# Side-chain replacements in an antibody Fv against Ectobacillus DnaK

This site on the molecular chaperone DnaK from Ectobacillus posed a mixed chemical problem. A loop rich in glycine, threonine and glutamate lay beside helices bearing both hydrophobic and charged residues, so an antibody had to satisfy polar groups while also covering nonpolar surface. All structures and binding outcomes here were computed, and none was measured.

Target sequence: MDTATIYFDIRQELELIRRELRARLAQEQHQMYFMETSVELFGPVLTEEEAKRRTVLQHIQEDLKDVELALCKMDNGTYGVCEETGQTLSLRQLHIMPTARTMNELLYQRLQSV

Starting antibody: VH: QVQLQQPGAELVKPGASVKLSCKASGYDFTEPWMHWVKQRPGRGLEWIGRINTSKGITAYNEKFKSKATLTVDKPSSTAYMALSSLTSADSAVYYCARLVFLPGVGGDYWGQGTTLTVSS VL: QAVVTQESALTTSPGETVTLTCRSSTGAVTEDNHANWVQEKPDHLFTGLIGGTDNRFPGVPARFSGSLIGDKAALTITGGQTEDEAIYFCALELENSIVFGGGTKLTVL

A model of the two together, with the target as the first chain:
């Protein structure tokens, strides 16, 4: 099993992040459902708030996709290799950004909080 | 079990081209990178390049950029290396390999190599 | 062009400890070069031993260990055995390329 690999601590972090993102996703989906069913009661003022919530929902979905891909790569044995160049991403860089797919993500504003 | 199958030998004339094959089995061929390595007696190993087997993206050692062309055929799980304008300096054993420089779940796997002889 | 240099040949005896080294022409070898060690035995049988400087691949005997010693990567065989007679190559990730050393022929007498 891959839990004894050099990526063990990174995997544990990704699994924690996945659990947190799934909880946030469920919460935001519930609020969107409530907001959609309440539009008749509160009128158009909710359209701006609905748009903000859709943006948050989209970002959560994107982050969750990245985490799921990283975990899938760990299961397949392909984690930690740049998709664009084939260079090995360093363990130090992967501890900073566990979802990194390319070298450029590690050097640019894709080092974002989740 | 990961296996990388290569023909044992190829004999070609100077000036010709050759296309060497590497058939993968026992792993998901969409794992991203297949490497090619040249071995001449007394000269060690030389990395030729690598190809992303899913997307076809390549990276080459600059020394081989005008000599080698890497391709894949996904339906047959086969990687190819074409060598052009062959000379006696191209006589060598050529390996395909799956190399993992930071081991996690998997390890390195090497084909048994193809001995290329360029002779008039 | 970067050159990776290894001892051409070393001799050891069963039970002895031997260390093979791997030097880069571009400077000190660091963890970011992800030193990789491969064993070649007769009829072109390659076996990966170590990656990422010091991480043994699955199934590799514990007598093989990797490290950085000074400016070089090193492969240490602790308590060498007669079946360890082989050629050992190191490889480094240098910039966007992989560079192999010339190989060390290890003789176990």

Numbering is sequential along each chain rather than by an antibody scheme. Antibody residues are marked heavy or light, and all others belong to the target. Each variant was compared with the parent sequence, meaning the best design up to that point.

## Heavy p.Pro32Phe

The heavy p.Pro32Phe variant's predicted grip on the target was tighter than before. In CDR-H1, proline had only grazed Thr78, whereas phenylalanine lay against it, probably because the larger ring could reach the threonine's nonpolar surface. The gain came despite the loss of heavy Trp33's hydrogen bond to the Cys82 backbone and heavy Lys55's salt bridge with Glu83. Heavy Lys55 also no longer sat near the like-charged Arg101. The replacement was carried forward.

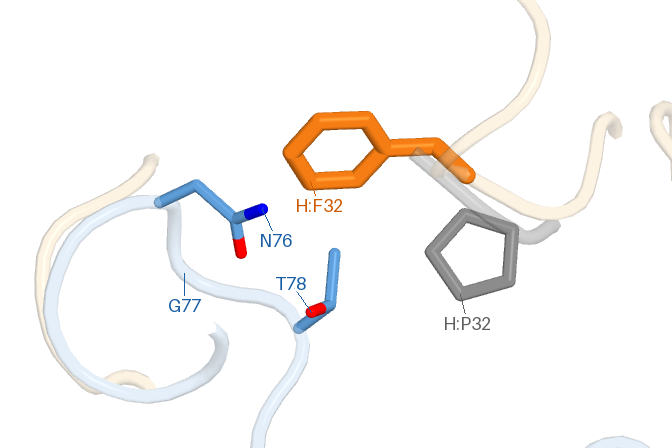
Heavy p.Pro32Phe near Asn76, Gly77 and Thr78, with the old side chain gray, the new one orange and target residues blue. In every panel, a dashed line is a polar contact in that particular model; the discussion ignores those that don't recur across predictions.

## Light p.Asn55Leu

Scoring light p.Asn55Leu suggested essentially unchanged binding. Leucine kept this CDR-L2 position's contact with Ile6 and added Met1, while heavy Lys55 returned to Glu83 and Arg101. A hydrophobic residue suited these neighbors in principle but brought no evident benefit, and the parent sequence stood.

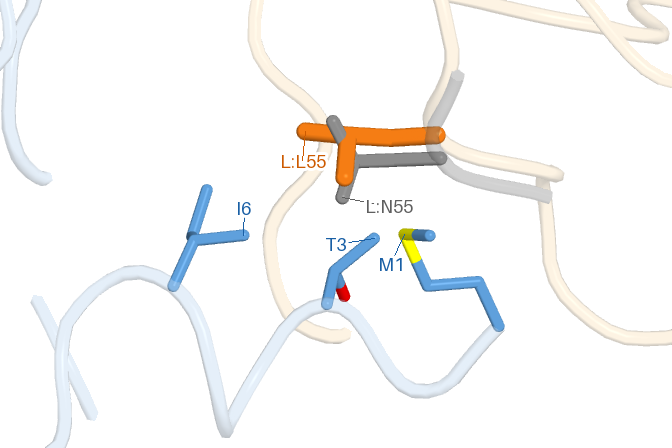
Light p.Asn55Leu near Met1, Thr3 and Ile6.

## Heavy p.Pro103Ala

The heavy p.Pro103Ala variant's modelled affinity seemed lower than that of the parent sequence. This CDR-H3 proline had only brushed Thr3 and Ile6. Alanine made a backbone hydrogen bond to Thr3, and heavy Trp33 and heavy Lys55 both engaged Glu83. These gains did not explain the decline, although proline may have helped hold the loop in shape. Proline was retained.

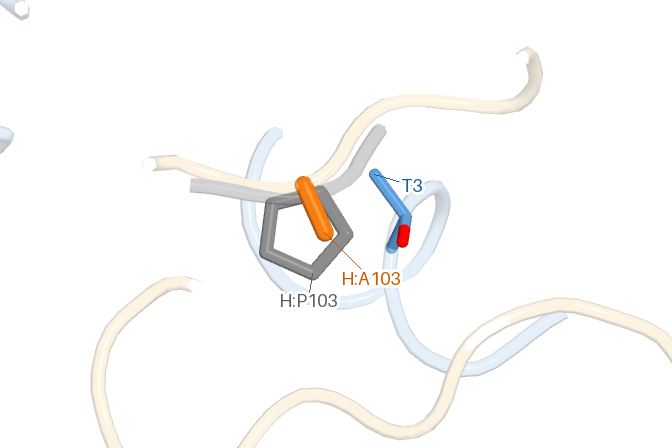
Heavy p.Pro103Ala near Thr3.

## Heavy p.Pro103Glu, heavy p.Val105Ala and light p.Asp54Ser

The variant combining heavy p.Pro103Glu, heavy p.Val105Ala and light p.Asp54Ser was predicted to bind far less avidly than the parent sequence. It could not be placed reliably on the target. Previously, heavy Pro103 had skimmed Thr3 and Ile6, heavy Val105 had skimmed Thr3, Met74, Asp75 and Gly77, and light Asp54 had lacked a consistent partner. Losing the proline may again have mattered, but the effects could not be separated. All three were discarded.

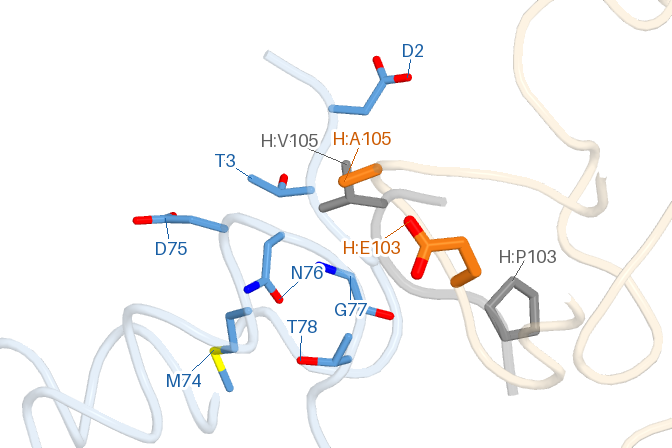
Heavy p.Pro103Glu and p.Val105Ala near Asp2, Thr3 and Met74 through Thr78.

## Light p.His34Thr

With light p.His34Thr in the sequence, expected affinity was much lower. The CDR-L1 histidine had rested against Thr88, and the threonine variant had no dependable binding arrangement. The shorter, branched side chain probably could not reproduce the ring's reach or shape. Histidine stayed.

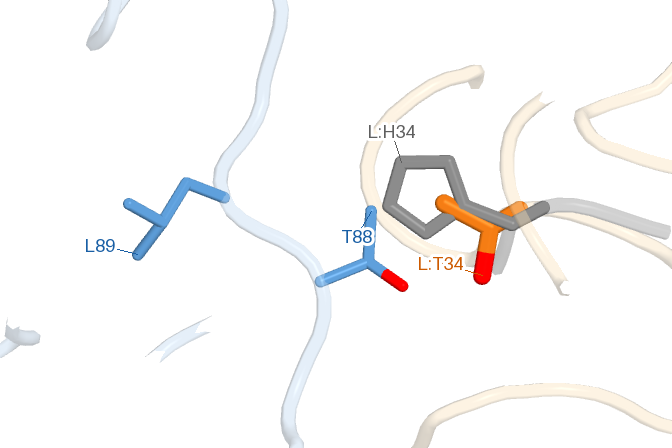
Light p.His34Thr near Thr88 and Leu89.

## Heavy p.Asn52Leu, light p.Asn55Trp and light p.Asn96Gln

With heavy p.Asn52Leu, light p.Asn55Trp and light p.Asn96Gln, the computed grip was far looser, and the antibody's position was uncertain. Heavy Asn52 in CDR-H2 had hydrogen-bonded to the Glu83 backbone, which a leucine side chain cannot do. Light Asn55 had contacted Ile6, where tryptophan may have been too bulky, and light Asn96 in CDR-L3 had contacted Gln87. No single cause was isolated, and the set was dropped.

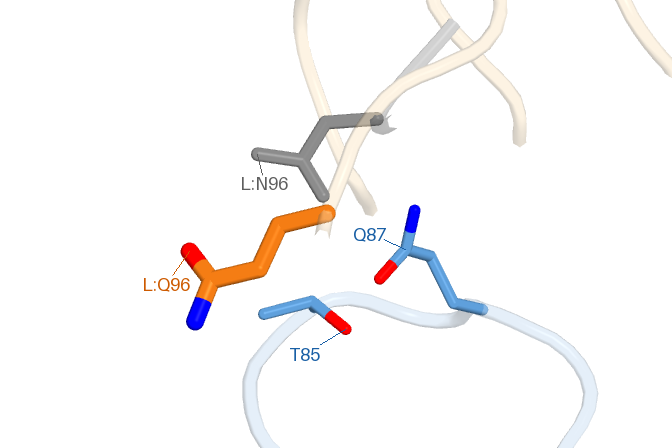
Light p.Asn96Gln near Thr85 and Gln87.

## Light p.Glu93Leu

Scoring light p.Glu93Leu suggested much poorer binding. The CDR-L3 glutamate had nestled against Thr88 and hydrogen-bonded to both its backbone and its side chain. With leucine, no trustworthy complex emerged. A carboxylate can accept bonds from an amide and a hydroxyl together, so a hydrocarbon replacement probably removed a key anchor. Glutamate was kept.

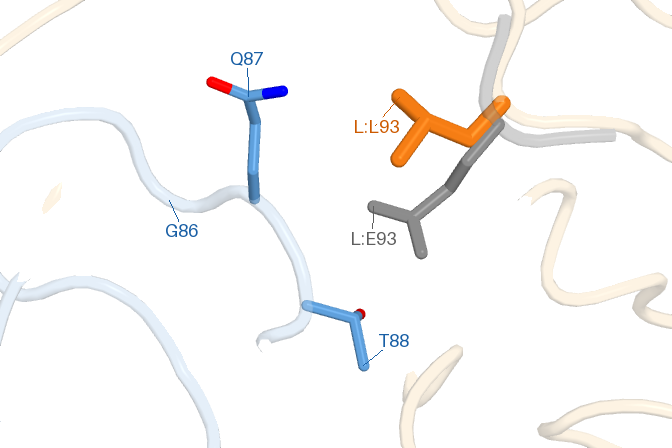
Light p.Glu93Leu, laid onto the earlier design's pose, near Gly86, Gln87 and Thr88.

## Heavy p.Phe101Ile, light p.Arg56Trp and light p.Asn96Gln

With heavy p.Phe101Ile, light p.Arg56Trp and light p.Asn96Gln, predicted affinity appeared about the same as that of the parent sequence. Heavy Ile101 grazed Thr88 as phenylalanine had, and light Trp56 gave up arginine's faint contact with Met1. Light Gln96 reached Thr85 as well as Gln87, while heavy Leu102 lost Leu91. Glutamine's tolerance here suggested that it had not alone caused the preceding triple variant's decline. None was adopted.

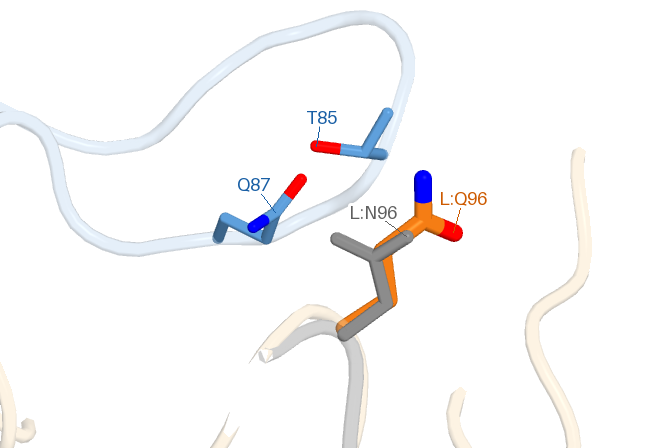
Light p.Asn96Gln near Thr85 and Gln87.

## Heavy p.Leu102Met

The heavy p.Leu102Met variant was predicted to bind far more avidly than the parent sequence. In CDR-H3, leucine had contacted Ile6, Tyr7, Thr88 and Leu91. Methionine exchanged Ile6 for Gly80 and kept the rest. Its longer, unbranched side chain plausibly fitted further into this largely nonpolar pocket, toward the space that glycine leaves open. Heavy Phe101 also settled against Thr88, heavy Pro103 met Leu91, and light Glu31 formed a salt bridge with Arg92. This variant became the parent sequence.

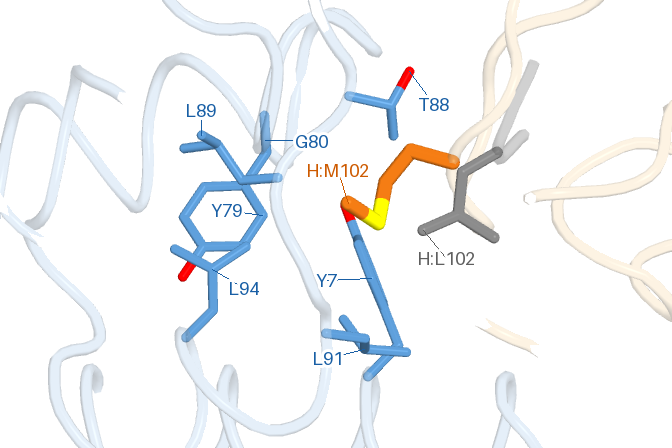
Heavy p.Leu102Met among Tyr7, Tyr79, Gly80, Thr88, Leu89, Leu91 and Leu94.

## Light p.Glu31Asp

Once light p.Glu31Asp was introduced, expected affinity was about unchanged. The shorter acid preserved the CDR-L1 salt bridge with Arg92 and added contact with Thr3. Either length apparently served to present the charge, and glutamate remained.

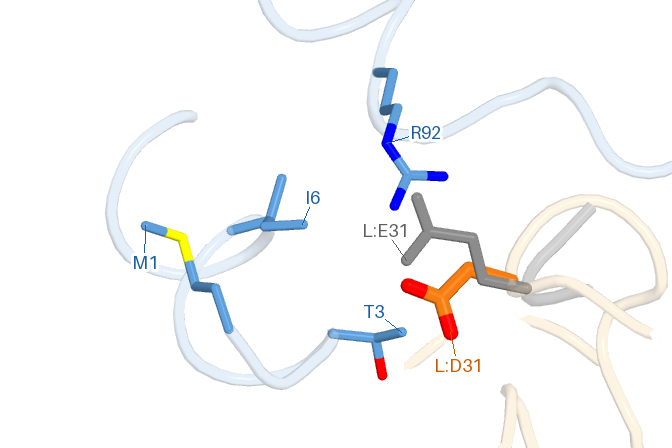
Light p.Glu31Asp near Met1, Thr3, Ile6 and Arg92.

## Heavy p.Glu31Tyr, p.Val105Pro and p.Gly106Ala

With heavy p.Glu31Tyr, p.Val105Pro and p.Gly106Ala, the modelled grip was tighter than before. In CDR-H1, tyrosine leaned against Asn76 in place of glutamate's hydrogen bond. In CDR-H3, valine had skimmed Met74 through Gly77 and glycine had skimmed Gly77, whereas proline and alanine both sat firmly against Gly77. Heavy Phe32 reached it too. Closer coverage of this glycine or a stiffer CDR-H3 may have helped, but the credit belonged to the set. All three were carried forward.

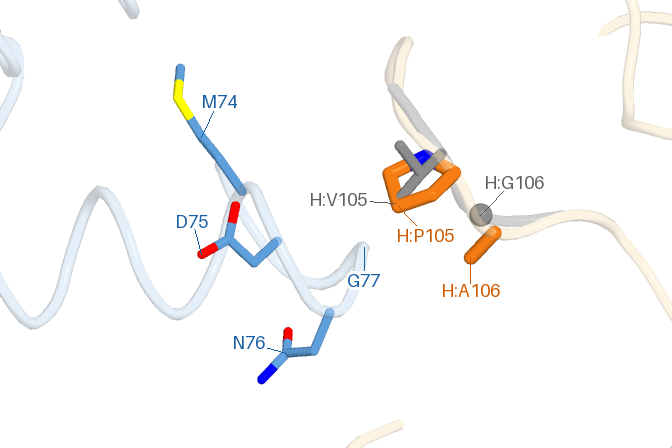
Heavy p.Val105Pro and p.Gly106Ala near Met74, Asp75, Asn76 and Gly77.

## Light p.Asp54Leu

Scoring light p.Asp54Leu suggested little change in binding. This CDR-L2 aspartate had by now acquired hydrogen bonds to the backbone and side chain of Thr3, but lay close to the like-charged Asp2. Leucine contacted Asp2 instead, and light Glu31 picked up Thr3. Relief of repulsion may have offset the lost bonds. The parent sequence stood.

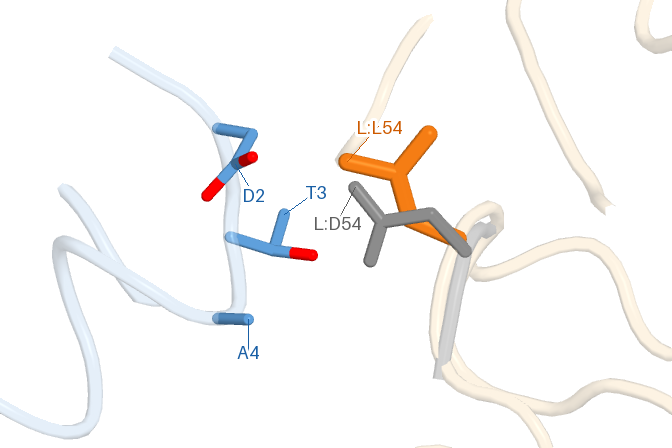
Light p.Asp54Leu near Asp2, Thr3 and Ala4.

## Heavy p.Phe32Ser, heavy p.Met102Leu and light p.His34Ile

With heavy p.Phe32Ser, heavy p.Met102Leu and light p.His34Ile, computed affinity appeared far lower than that of the parent sequence. Heavy Ser32 lost Gly77 and only grazed Thr78. Heavy Leu102 kept Thr88 but lost Gly80 and Leu91. Light Ile34 still touched Thr88 but lacked histidine's hydrogen bond to its backbone. Contacts from heavy Tyr31, Phe101 and Pro103 also disappeared. The decline agreed with earlier single replacements at these positions, though it could not be apportioned. The variant was set aside.

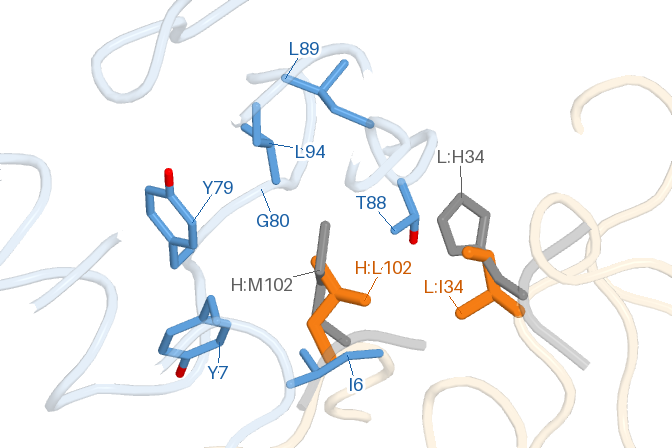
Heavy p.Met102Leu and light p.His34Ile near Ile6, Tyr7, Tyr79, Gly80, Thr88, Leu89 and Leu94.

## Heavy p.Phe32Ser, heavy p.Asn52Tyr and light p.Asn96His

The variant with heavy p.Phe32Ser, heavy p.Asn52Tyr and light p.Asn96His was expected to bind far less avidly than the parent sequence. Heavy Tyr52 pressed against Glu83, which asparagine had lately only brushed, light His96 added a hydrogen bond to Gln87, and heavy Trp33 gained contacts along Val81 to Glu83. However, heavy Ser32 again lost Gly77 and most contact with Thr78. Heavy Tyr31 lost Asn76, heavy Pro105 lost Gly77, and light Asp32 lost its hydrogen bond to Ser90. Both serine variants declined, implicating the missing ring without isolating it. None of the three was kept.

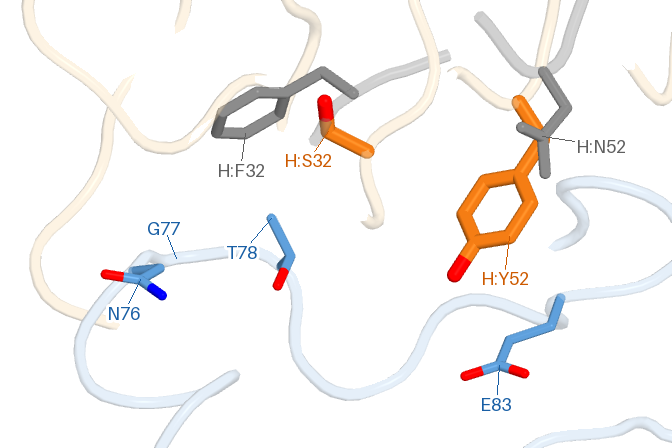
Heavy p.Phe32Ser and p.Asn52Tyr near Asn76, Gly77, Thr78 and Glu83.

## The resulting design

The best design carried heavy p.Glu31Tyr, p.Pro32Phe, p.Leu102Met, p.Val105Pro and p.Gly106Ala, with the light chain unchanged. It was predicted to bind far better than the starting antibody, through a confidently modelled interface.

Final antibody: VH: QVQLQQPGAELVKPGASVKLSCKASGYDFTYFWMHWVKQRPGRGLEWIGRINTSKGITAYNEKFKSKATLTVDKPSSTAYMALSSLTSADSAVYYCARLVFMPGPAGDYWGQGTTLTVSS VL: QAVVTQESALTTSPGETVTLTCRSSTGAVTEDNHANWVQEKPDHLFTGLIGGTDNRFPGVPARFSGSLIGDKAALTITGGQTEDEAIYFCALELENSIVFGGGTKLTVL

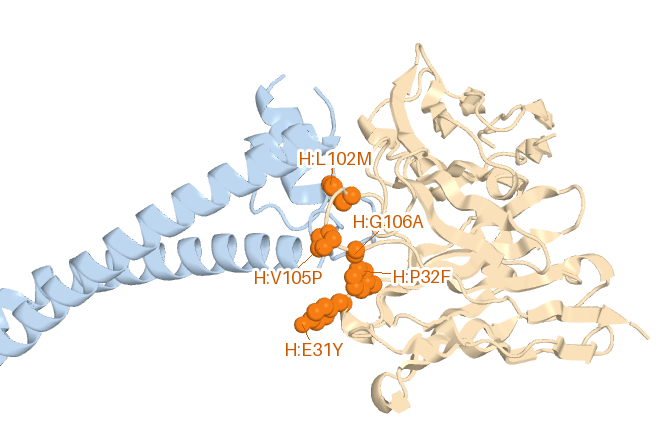
The final complex, with the target pale blue, the antibody pale orange and side chains that differ from the start as orange spheres.

## What this target asked of a binder

The predictions favored polar recognition of Thr88 by light Glu93 and light His34, alongside a flexible hydrophobic methionine at heavy 102 reaching Gly80 and Leu91. They also favored covering Asn76 through Thr78 with phenylalanine at heavy 32 and, as a group, heavy Tyr31, Pro105 and Ala106. Proline was preferred at heavy 103, and either acid at light 31 paired with Arg92. Heavy Trp33 and Arg50 held the Glu84 to Gly86 stretch but were never varied.

The predictions argued against removing the hydrogen-bonding partners of Thr88, replacing heavy Pro103 or, less certainly, shrinking heavy Phe32. Leucine at light 54 or 55, near the target's N-terminus, offered no computed advantage, and new contacts with Glu83 never accompanied an improvement.